# Fitting an antibody to a cold shock domain

A proline, followed by a glycine, a tyrosine and an arginine, marks the loop at the center of this binding site. The target is a cold shock domain-containing protein from Actinomycetes, and the binder is an antibody Fv.

Target sequence: MVQATVRQWDEDEGWGIIDSEETPGGCWANFSMIEMPGYRFLTAGDSVILEWEAGEQDGFDYVAVRITPSPETSKG

Starting design: VH: EVQLVESGGGLVQPGKSLKLSCEASGFTFSKYYSHWVRQAPGRGLESVAYIKYDGSDSKYADAVKGRFTVSRDNAKNLLFLQMNILKSEDTAMYYCARSDLSNMYWGQGTMVTVSS VL: DIQMTQSPSSLPASLGDRVTINCQASQDIGKSYNWYQQKPGKAPKLLIYYASSLVDGVPSRFSGSGSGRDSSFTISSLESEDIGSYYCQQDWEKLMTFGPGTKLEIK

Predicted complex (target, then binder):
Amino acid sequence: MVQATVRQWDEDEGWGIIDSEETPGGCWANFSMIEMPGYRFLTAGDSVILEWEAGEQDGFDYVAVRITPSPETSKG
Amino acid sequence: EVQLVESGGGLVQPGKSLKLSCEASGFTFSKYYSHWVRQAPGRGLESVAYIKYDGSDSKYADAVKGRFTVSRDNAKNLLFLQMNILKSEDTAMYYCARSDLSNMYWGQGTMVTVSS
Amino acid sequence: DIQMTQSPSSLPASLGDRVTINCQASQDIGKSYNWYQQKPGKAPKLLIYYASSLVDGVPSRFSGSGSGRDSSFTISSLESEDIGSYYCQQDWEKLMTFGPGTKLEIK
């Protein structure tokens, strides 16, 4: 698990890119990996805790397997 | 504190219209998706509609498509459900709800009874 | 639309029992399972989200598990205040879908 920051998020398609020191180049993330109730989306600049695996997706070398939003997330 | 308060329920005849309101307070309403969920007496929970935080997208359960319209006024912290061509099967408690990072908040509900 | 089923529909149990309620989705929805408690005359209350995450302030005797097409909800030791109806719900899609509910009664 690592502290990370959301780079960008495509709300219509339900995916985005998360940056961390452990995932150079960026980590691809699907909305379904966000640990929160309701329809899940993130906003650029949000702070999250990232769990990741190595794996190729859409040109990225890392894939999120769990994303925990922090209390400072812009939604709340 | 987060509060959602529904209003506008009542007794109405089949084929008529009714507009429900939900007043939000204690949070930034315009940042959250909002939902209408209903529960017929003695029955389970049934989703009615959702609406995106800026009002640009919405979707309806099949049972209410073409009859109900969800809308919001973010400047006034209001969520609406316009219910047209009401049927007896629309009789239910109607709740508004919205998610948070780690919880879901619900209003107390407003009762709609469709009866001749 | 994602259909949710739930078993059992009615669950009589004794105080102190371990009770388990099961939920199935019509497609793989990962951990997009939420569990609600509803007391008579009250709005639903979220207990579990993301299949197993406990809402703050919910007693630790409540738990959830599962992924994919199945989730389960467990009360480790039933208390009298746990009487009510329990619903699973999916949040894979923007429009939520609920299971038909389980009525939990003390016998």

All structures and binding outcomes here are computed, and none has been measured. Each chain is numbered sequentially. Antibody residues carry the prefix VH or VL, and unprefixed residues belong to the target. Each design is built on and compared with the current lead, initially the starting design.

## CDR-H2 beside E11 and F41

Could VH Y53->K weaken the interaction with the target?

Prediction: Unlikely; it should stay similar. This CDR-H2 tyrosine hydrogen-bonds to E11 and lies against E11 and F41. Lysine only grazes them, while VL K94 gains a salt bridge to D12 that may compensate. The current lead stays.

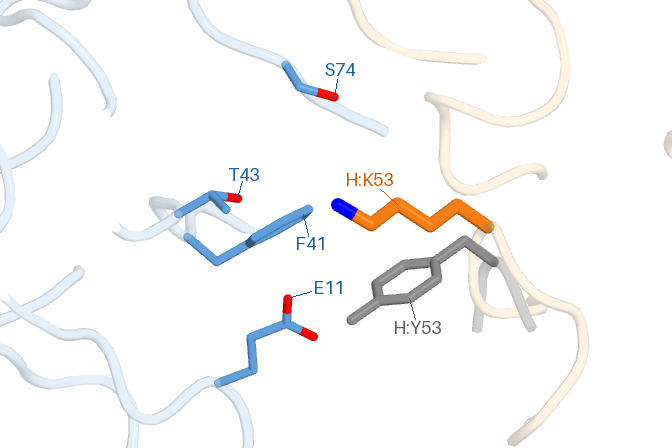
VH Y53->K near target E11 and F41, with the old side chain gray, the new one orange and target residues blue. Here and below, any dashes link polar atoms that lie close in one sampled model; only those that persist from model to model count as bonds in the text.

Is there reason to worry that VH Y53->F might wreck binding?

Prediction: No, it seems to leave binding alone. Phenylalanine keeps the ring against E11 and F41 but lacks the hydroxyl that bonds to E11. That bond therefore looks dispensable. The mutation is not kept.

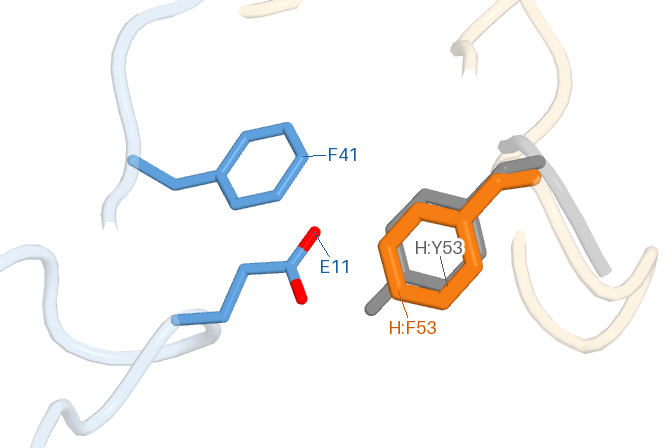
VH Y53->F beside target E11 and F41.

## The loops around M33 to R40

Do VH K31->Q, VL Y50->Q and VL D91->E give the target a stronger partner than the current lead?

Prediction: No, a far weaker one, with no reliable pose. In the current lead, VH K31 bonds to the S74 backbone, VL Y50 covers M33 to E35, and VL D91 bonds to the G38 backbone and forms a salt bridge with R40. Losing the ring or lengthening the acid could spoil that fit, but the effects cannot be separated. All are discarded.

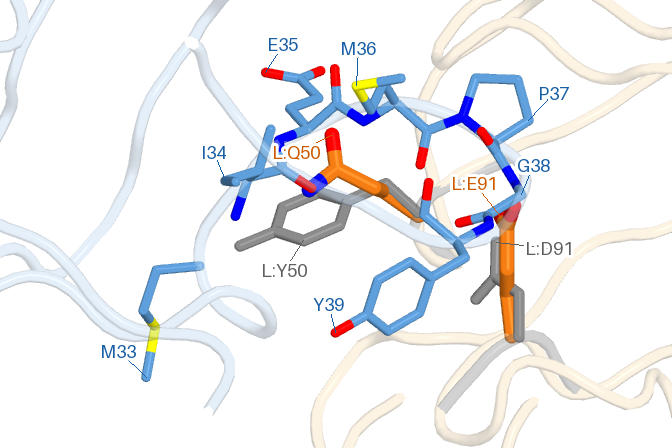
VL D91->E and VL Y50->Q laid onto the earlier design's pose, along target M33 to Y39.

What is the expected effect of VH L101->Y on binding?

Prediction: Essentially none. The CDR-H3 leucine rests on P71. Tyrosine instead reaches M36, P69 and S74 and hydrogen-bonds to D46. A longer list of contacts need not mean better predicted binding, and leucine stays.

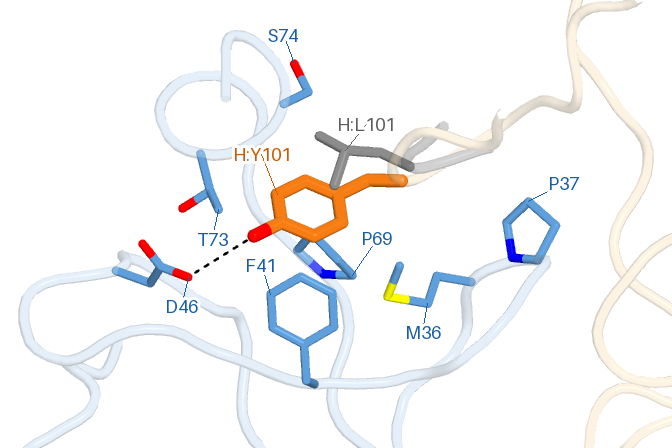
VH L101->Y among target M36, D46, P69 and S74.

Is binding better after VH Y32->H, VH Y53->P and VL N34->R?

Prediction: No, it is far worse, and the antibody cannot be placed with confidence. VH Y32 loses the tyrosine that holds K75, and VL N34, which only brushes P37 and G38, becomes large and charged. Proline may also distort CDR-H2. Any of these could be responsible, and none is kept.

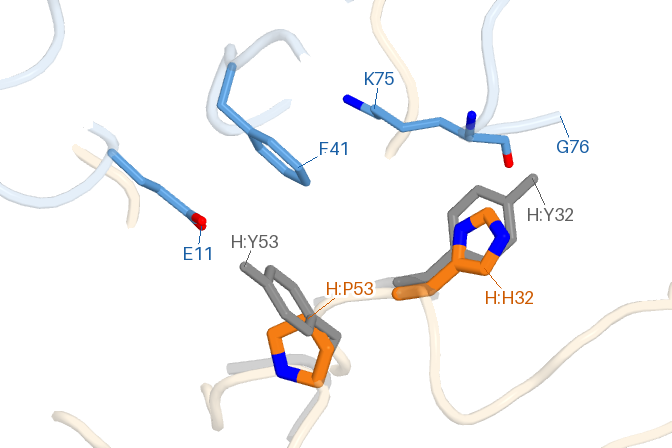
VH Y32->H and VH Y53->P laid onto the earlier design's pose, with target E11, F41 and K75.

## The surface around P37

With VL Y49->K, is binding tightened or loosened?

Prediction: Greatly loosened, by the look of it, and no dependable pose emerges. This framework tyrosine lies across E35, M36 and P37. Lysine might seem a good partner for E35, but methionine and proline offer nonpolar surfaces that suit a flat ring. The ring probably matters more than a possible charge pair, and it stays.

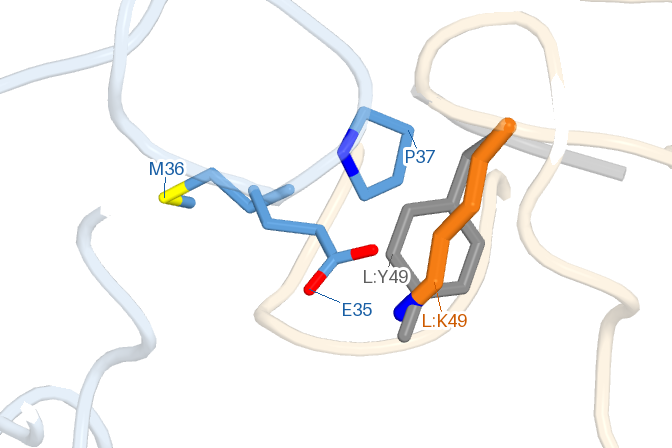
VL Y49->K beside target E35, M36 and P37.

Could VH S99->N weaken the interaction?

Prediction: Unlikely; it should strengthen it. The CDR-H3 serine scarcely reaches P37 and G38. The longer asparagine settles against both and hydrogen-bonds to the P37 backbone, which plausibly explains the gain. VH L101 also shifts from P71 to P69. This design becomes the current lead.

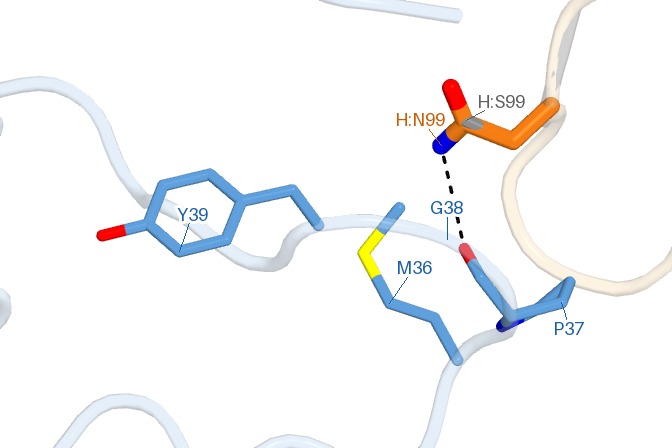
VH S99->N beside target P37 and G38.

## The rims at E35 and E72

Should we worry that VH F29->Y, VH N99->S and VL S53->R might wreck binding?

Prediction: No, together they should enhance it. In CDR-H1, VH F29 has no steady target contact, whereas tyrosine meets M36 and E72. In CDR-L2, arginine replaces a hydrogen bond to E35 with a salt bridge, though it sits near the like-charged R66. Elsewhere, VH K31 pairs with D46 and VH Y53 leaves E11.

The return to VH S99 gives up the P37 backbone bond, so the other changes may be outweighing a loss. All are carried into the new current lead.

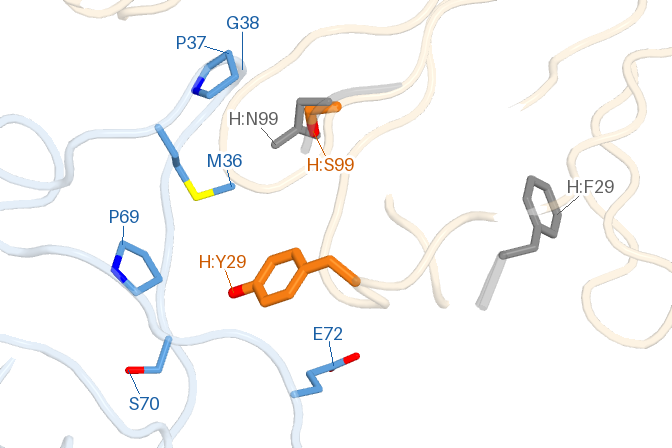
VH F29->Y and VH N99->S, with the old binder laid onto the new pose, near target M36, P37 and E72.

## CDR-L3 and its neighbors

Do VH S102->G, VL D91->E and VL K94->R make a stronger partner for the target?

Prediction: No, a much weaker one, without a trustworthy pose. VH S102 only skims P37, VL K94 leans on Y39, and VL D91 holds G38 and R40. Both charges are conserved, but reach and shape change, and glycine may loosen CDR-H3. VL D91->E again accompanies a large predicted loss, which is suggestive but not proof. The current lead stays.

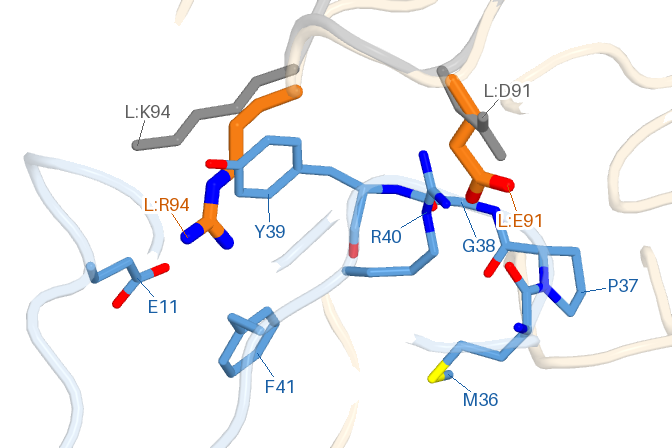
VL D91->E and VL K94->R laid onto the earlier design's pose, near target G38, Y39 and R40.

What effect on binding is expected from VH S30->Y, VL R53->A and VL W92->D?

Prediction: They are expected to diminish it. VH S30 hydrogen-bonds to E72, while tyrosine there finds no steady partner. VL A53 still touches E35 but cannot form a salt bridge. VL W92 covers F31 and S32, and a small, charged aspartate leaves that patch largely bare. Each loss could contribute, and the design is set aside.

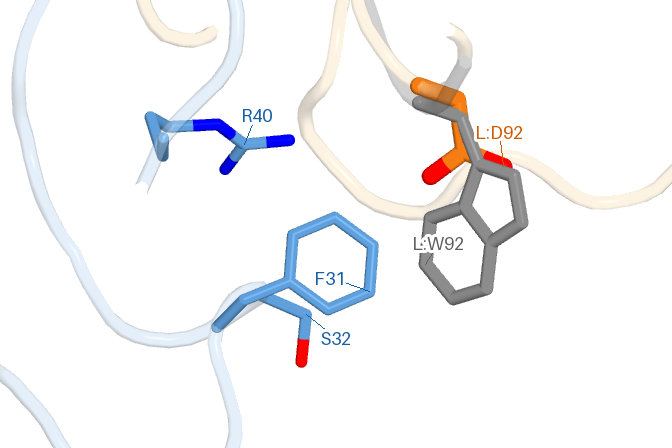
VL W92->D near target F31, S32 and R40.

## The M36 and P37 patch

Is binding better after VH S99->N, VL Y33->F and VL Y49->W?

Prediction: Better, yes. Asparagine restores the P37 backbone bond. Tryptophan spans E35, M36 and P37, where the current lead's tyrosine covers only M36 and P37. VL position 33 has no steady target contact either way. Meanwhile, VH L101 gains M36 and S70, and VL K94 pairs with E11.

Asparagine has helped alone before, but tryptophan's share is unknown. This design becomes the current lead.

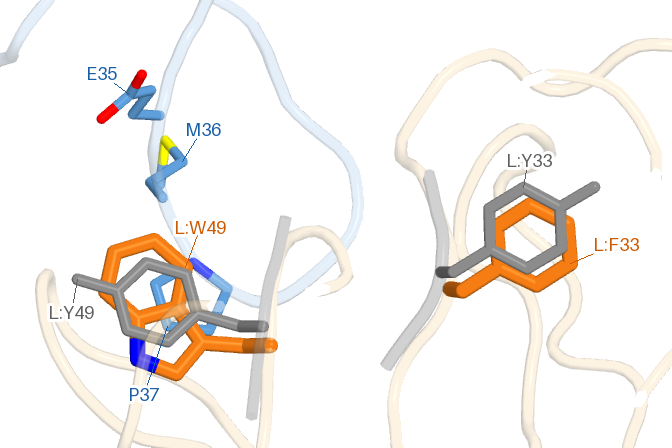
VL Y49->W and VL Y33->F, with target E35, M36 and P37.

Does VH L101->Q tighten or loosen binding?

Prediction: It appears to loosen it. Leucine now nestles among M36, P69, S70 and P71. Glutamine keeps P69 and bonds to the S70 backbone but loses M36 and P71. Since tyrosine was tolerated earlier, this spot seems to favor nonpolar bulk over a polar amide. Leucine is retained.

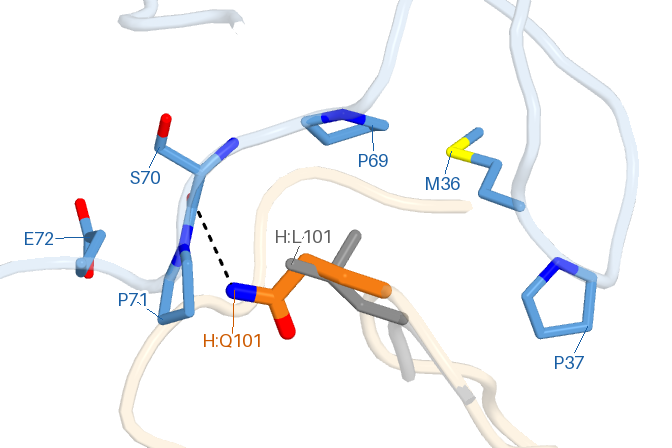
VH L101->Q among target M36, P69, S70 and P71.

## The edge from F31 to E35

Could VH D100->L, VL R53->Y and VL W92->R weaken the interaction?

Prediction: Yes, they likely weaken it severely, leaving the pose unresolved. VH D100 hardly touches P37, but the other mutations remove the salt bridge to E35 and the tryptophan over F31 and S32. Those VL positions also changed together in an earlier losing design, so their roles remain entangled. Nothing is carried forward.

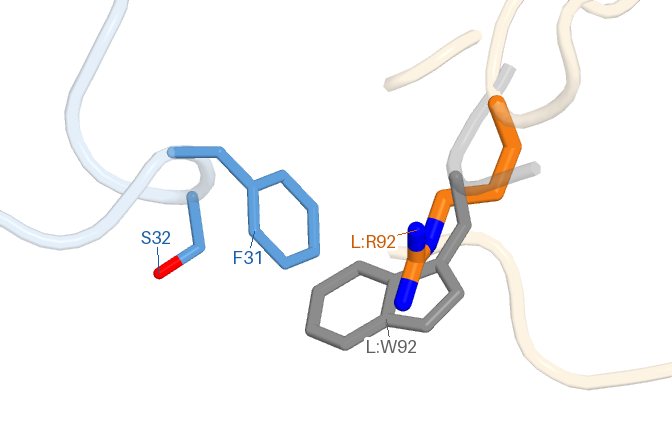
VL W92->R laid onto the earlier design's pose, beside target F31 and S32.

Might VH Y53->I, VL Y50->R and VL E93->V harm binding?

Prediction: Yes, binding is predicted to worsen. VH I53 loses contact with F41. VL R50 keeps the tyrosine's bond to the S32 backbone and adds a salt bridge to E35, but brings positive charge close to R40, which may offset the benefit. VL position 93 only grazes Y39 before and after. VH L101 also slips off M36 and S70. The current lead stays.

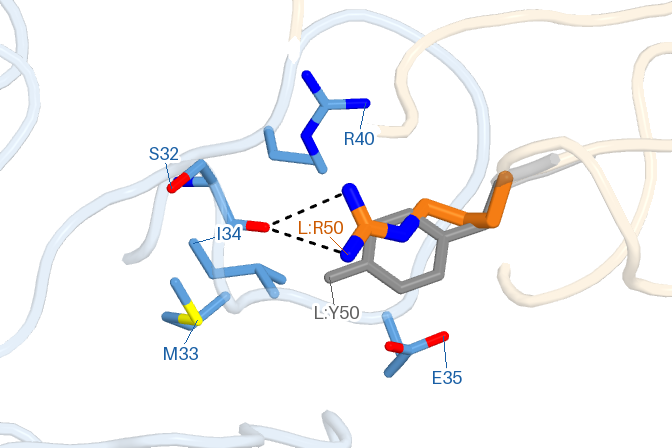
VL Y50->R among target S32, E35 and R40.

## The heavy-chain loops over P37 and F41

Do VH S30->A, VH Y53->F and VH N99->Y give the target a stronger partner?

Prediction: No, a far weaker one. VH A30 touches S74 but loses the hydrogen bonding to E72. VH Y99 lies against M36 and P37 without the backbone bond, and its bulk may displace neighbors, since VH Y29 leaves M36. VH F53 keeps F41 and was neutral alone earlier, so the other mutations are likelier causes. The design is dropped.

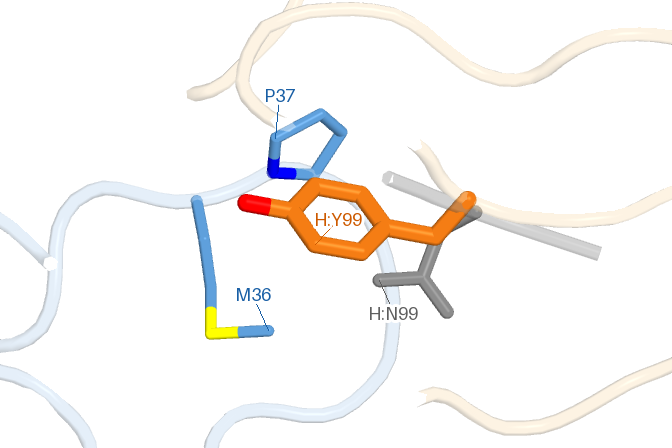
VH N99->Y beside target M36 and P37.

What should VH Y32->N, VH Y53->H and VH S102->H do to binding?

Prediction: They are expected to have no real effect. VH positions 32 and 102 only brush F41 and P37, respectively, with either side chain. VH H53 loosens the contact with F41, and VH K31 trades F41 and T43 for a backbone bond to E72. These positions seem peripheral in this pose, and the current lead stays.

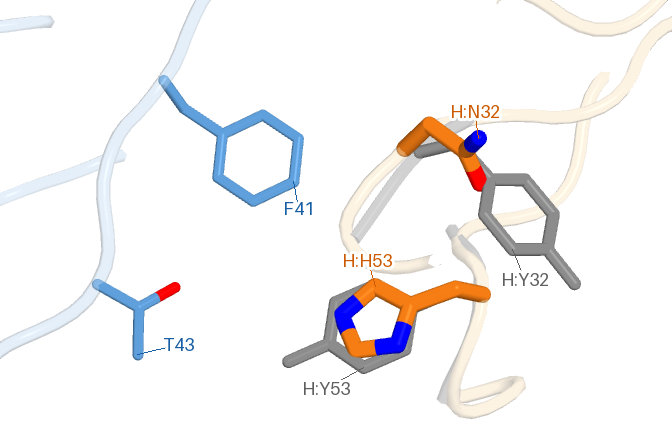
VH Y53->H and VH Y32->N near target F41 and T43.

## What this target wants

The best design carries VH F29->Y, VH S99->N, VL Y33->F, VL Y49->W and VL S53->R. It is predicted to bind far better than the start, with a confidently modelled interface.

Final design: VH: EVQLVESGGGLVQPGKSLKLSCEASGFTYSKYYSHWVRQAPGRGLESVAYIKYDGSDSKYADAVKGRFTVSRDNAKNLLFLQMNILKSEDTAMYYCARNDLSNMYWGQGTMVTVSS VL: DIQMTQSPSSLPASLGDRVTINCQASQDIGKSFNWYQQKPGKAPKLLIWYASRLVDGVPSRFSGSGSGRDSSFTISSLESEDIGSYYCQQDWEKLMTFGPGTKLEIK

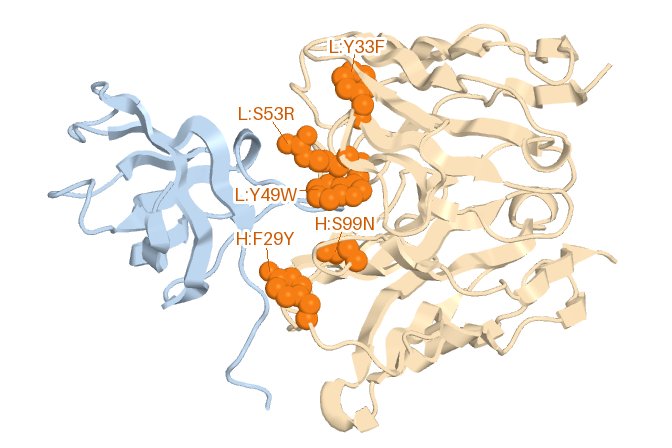
The whole final complex, with the target pale blue, the binder pale orange and side chains that differ from the start as orange spheres.

The predictions favor close coverage of M36 and P37. Single mutations give the firmest support: an aromatic ring at VL 49, asparagine at VH 99 to reach the P37 backbone, and a largely nonpolar side chain at VH 101.

Combined mutations give more tentative support to VL D91 against G38 and R40, VL W92 over F31, VL R53 opposite E35, and VL Y50 alongside it. The same holds for VH Y29 and VH S30 near E72. VH 53 tolerates several side chains, so its hydrogen bond to E11 appears optional.

The predictions argue against lysine at VL 49 and glutamine at VH 101. Less certainly, they disfavor a longer acid at VL 91, a charge at VL 92, arginine at VL 50 near R40, and a bulky ring at VH 99.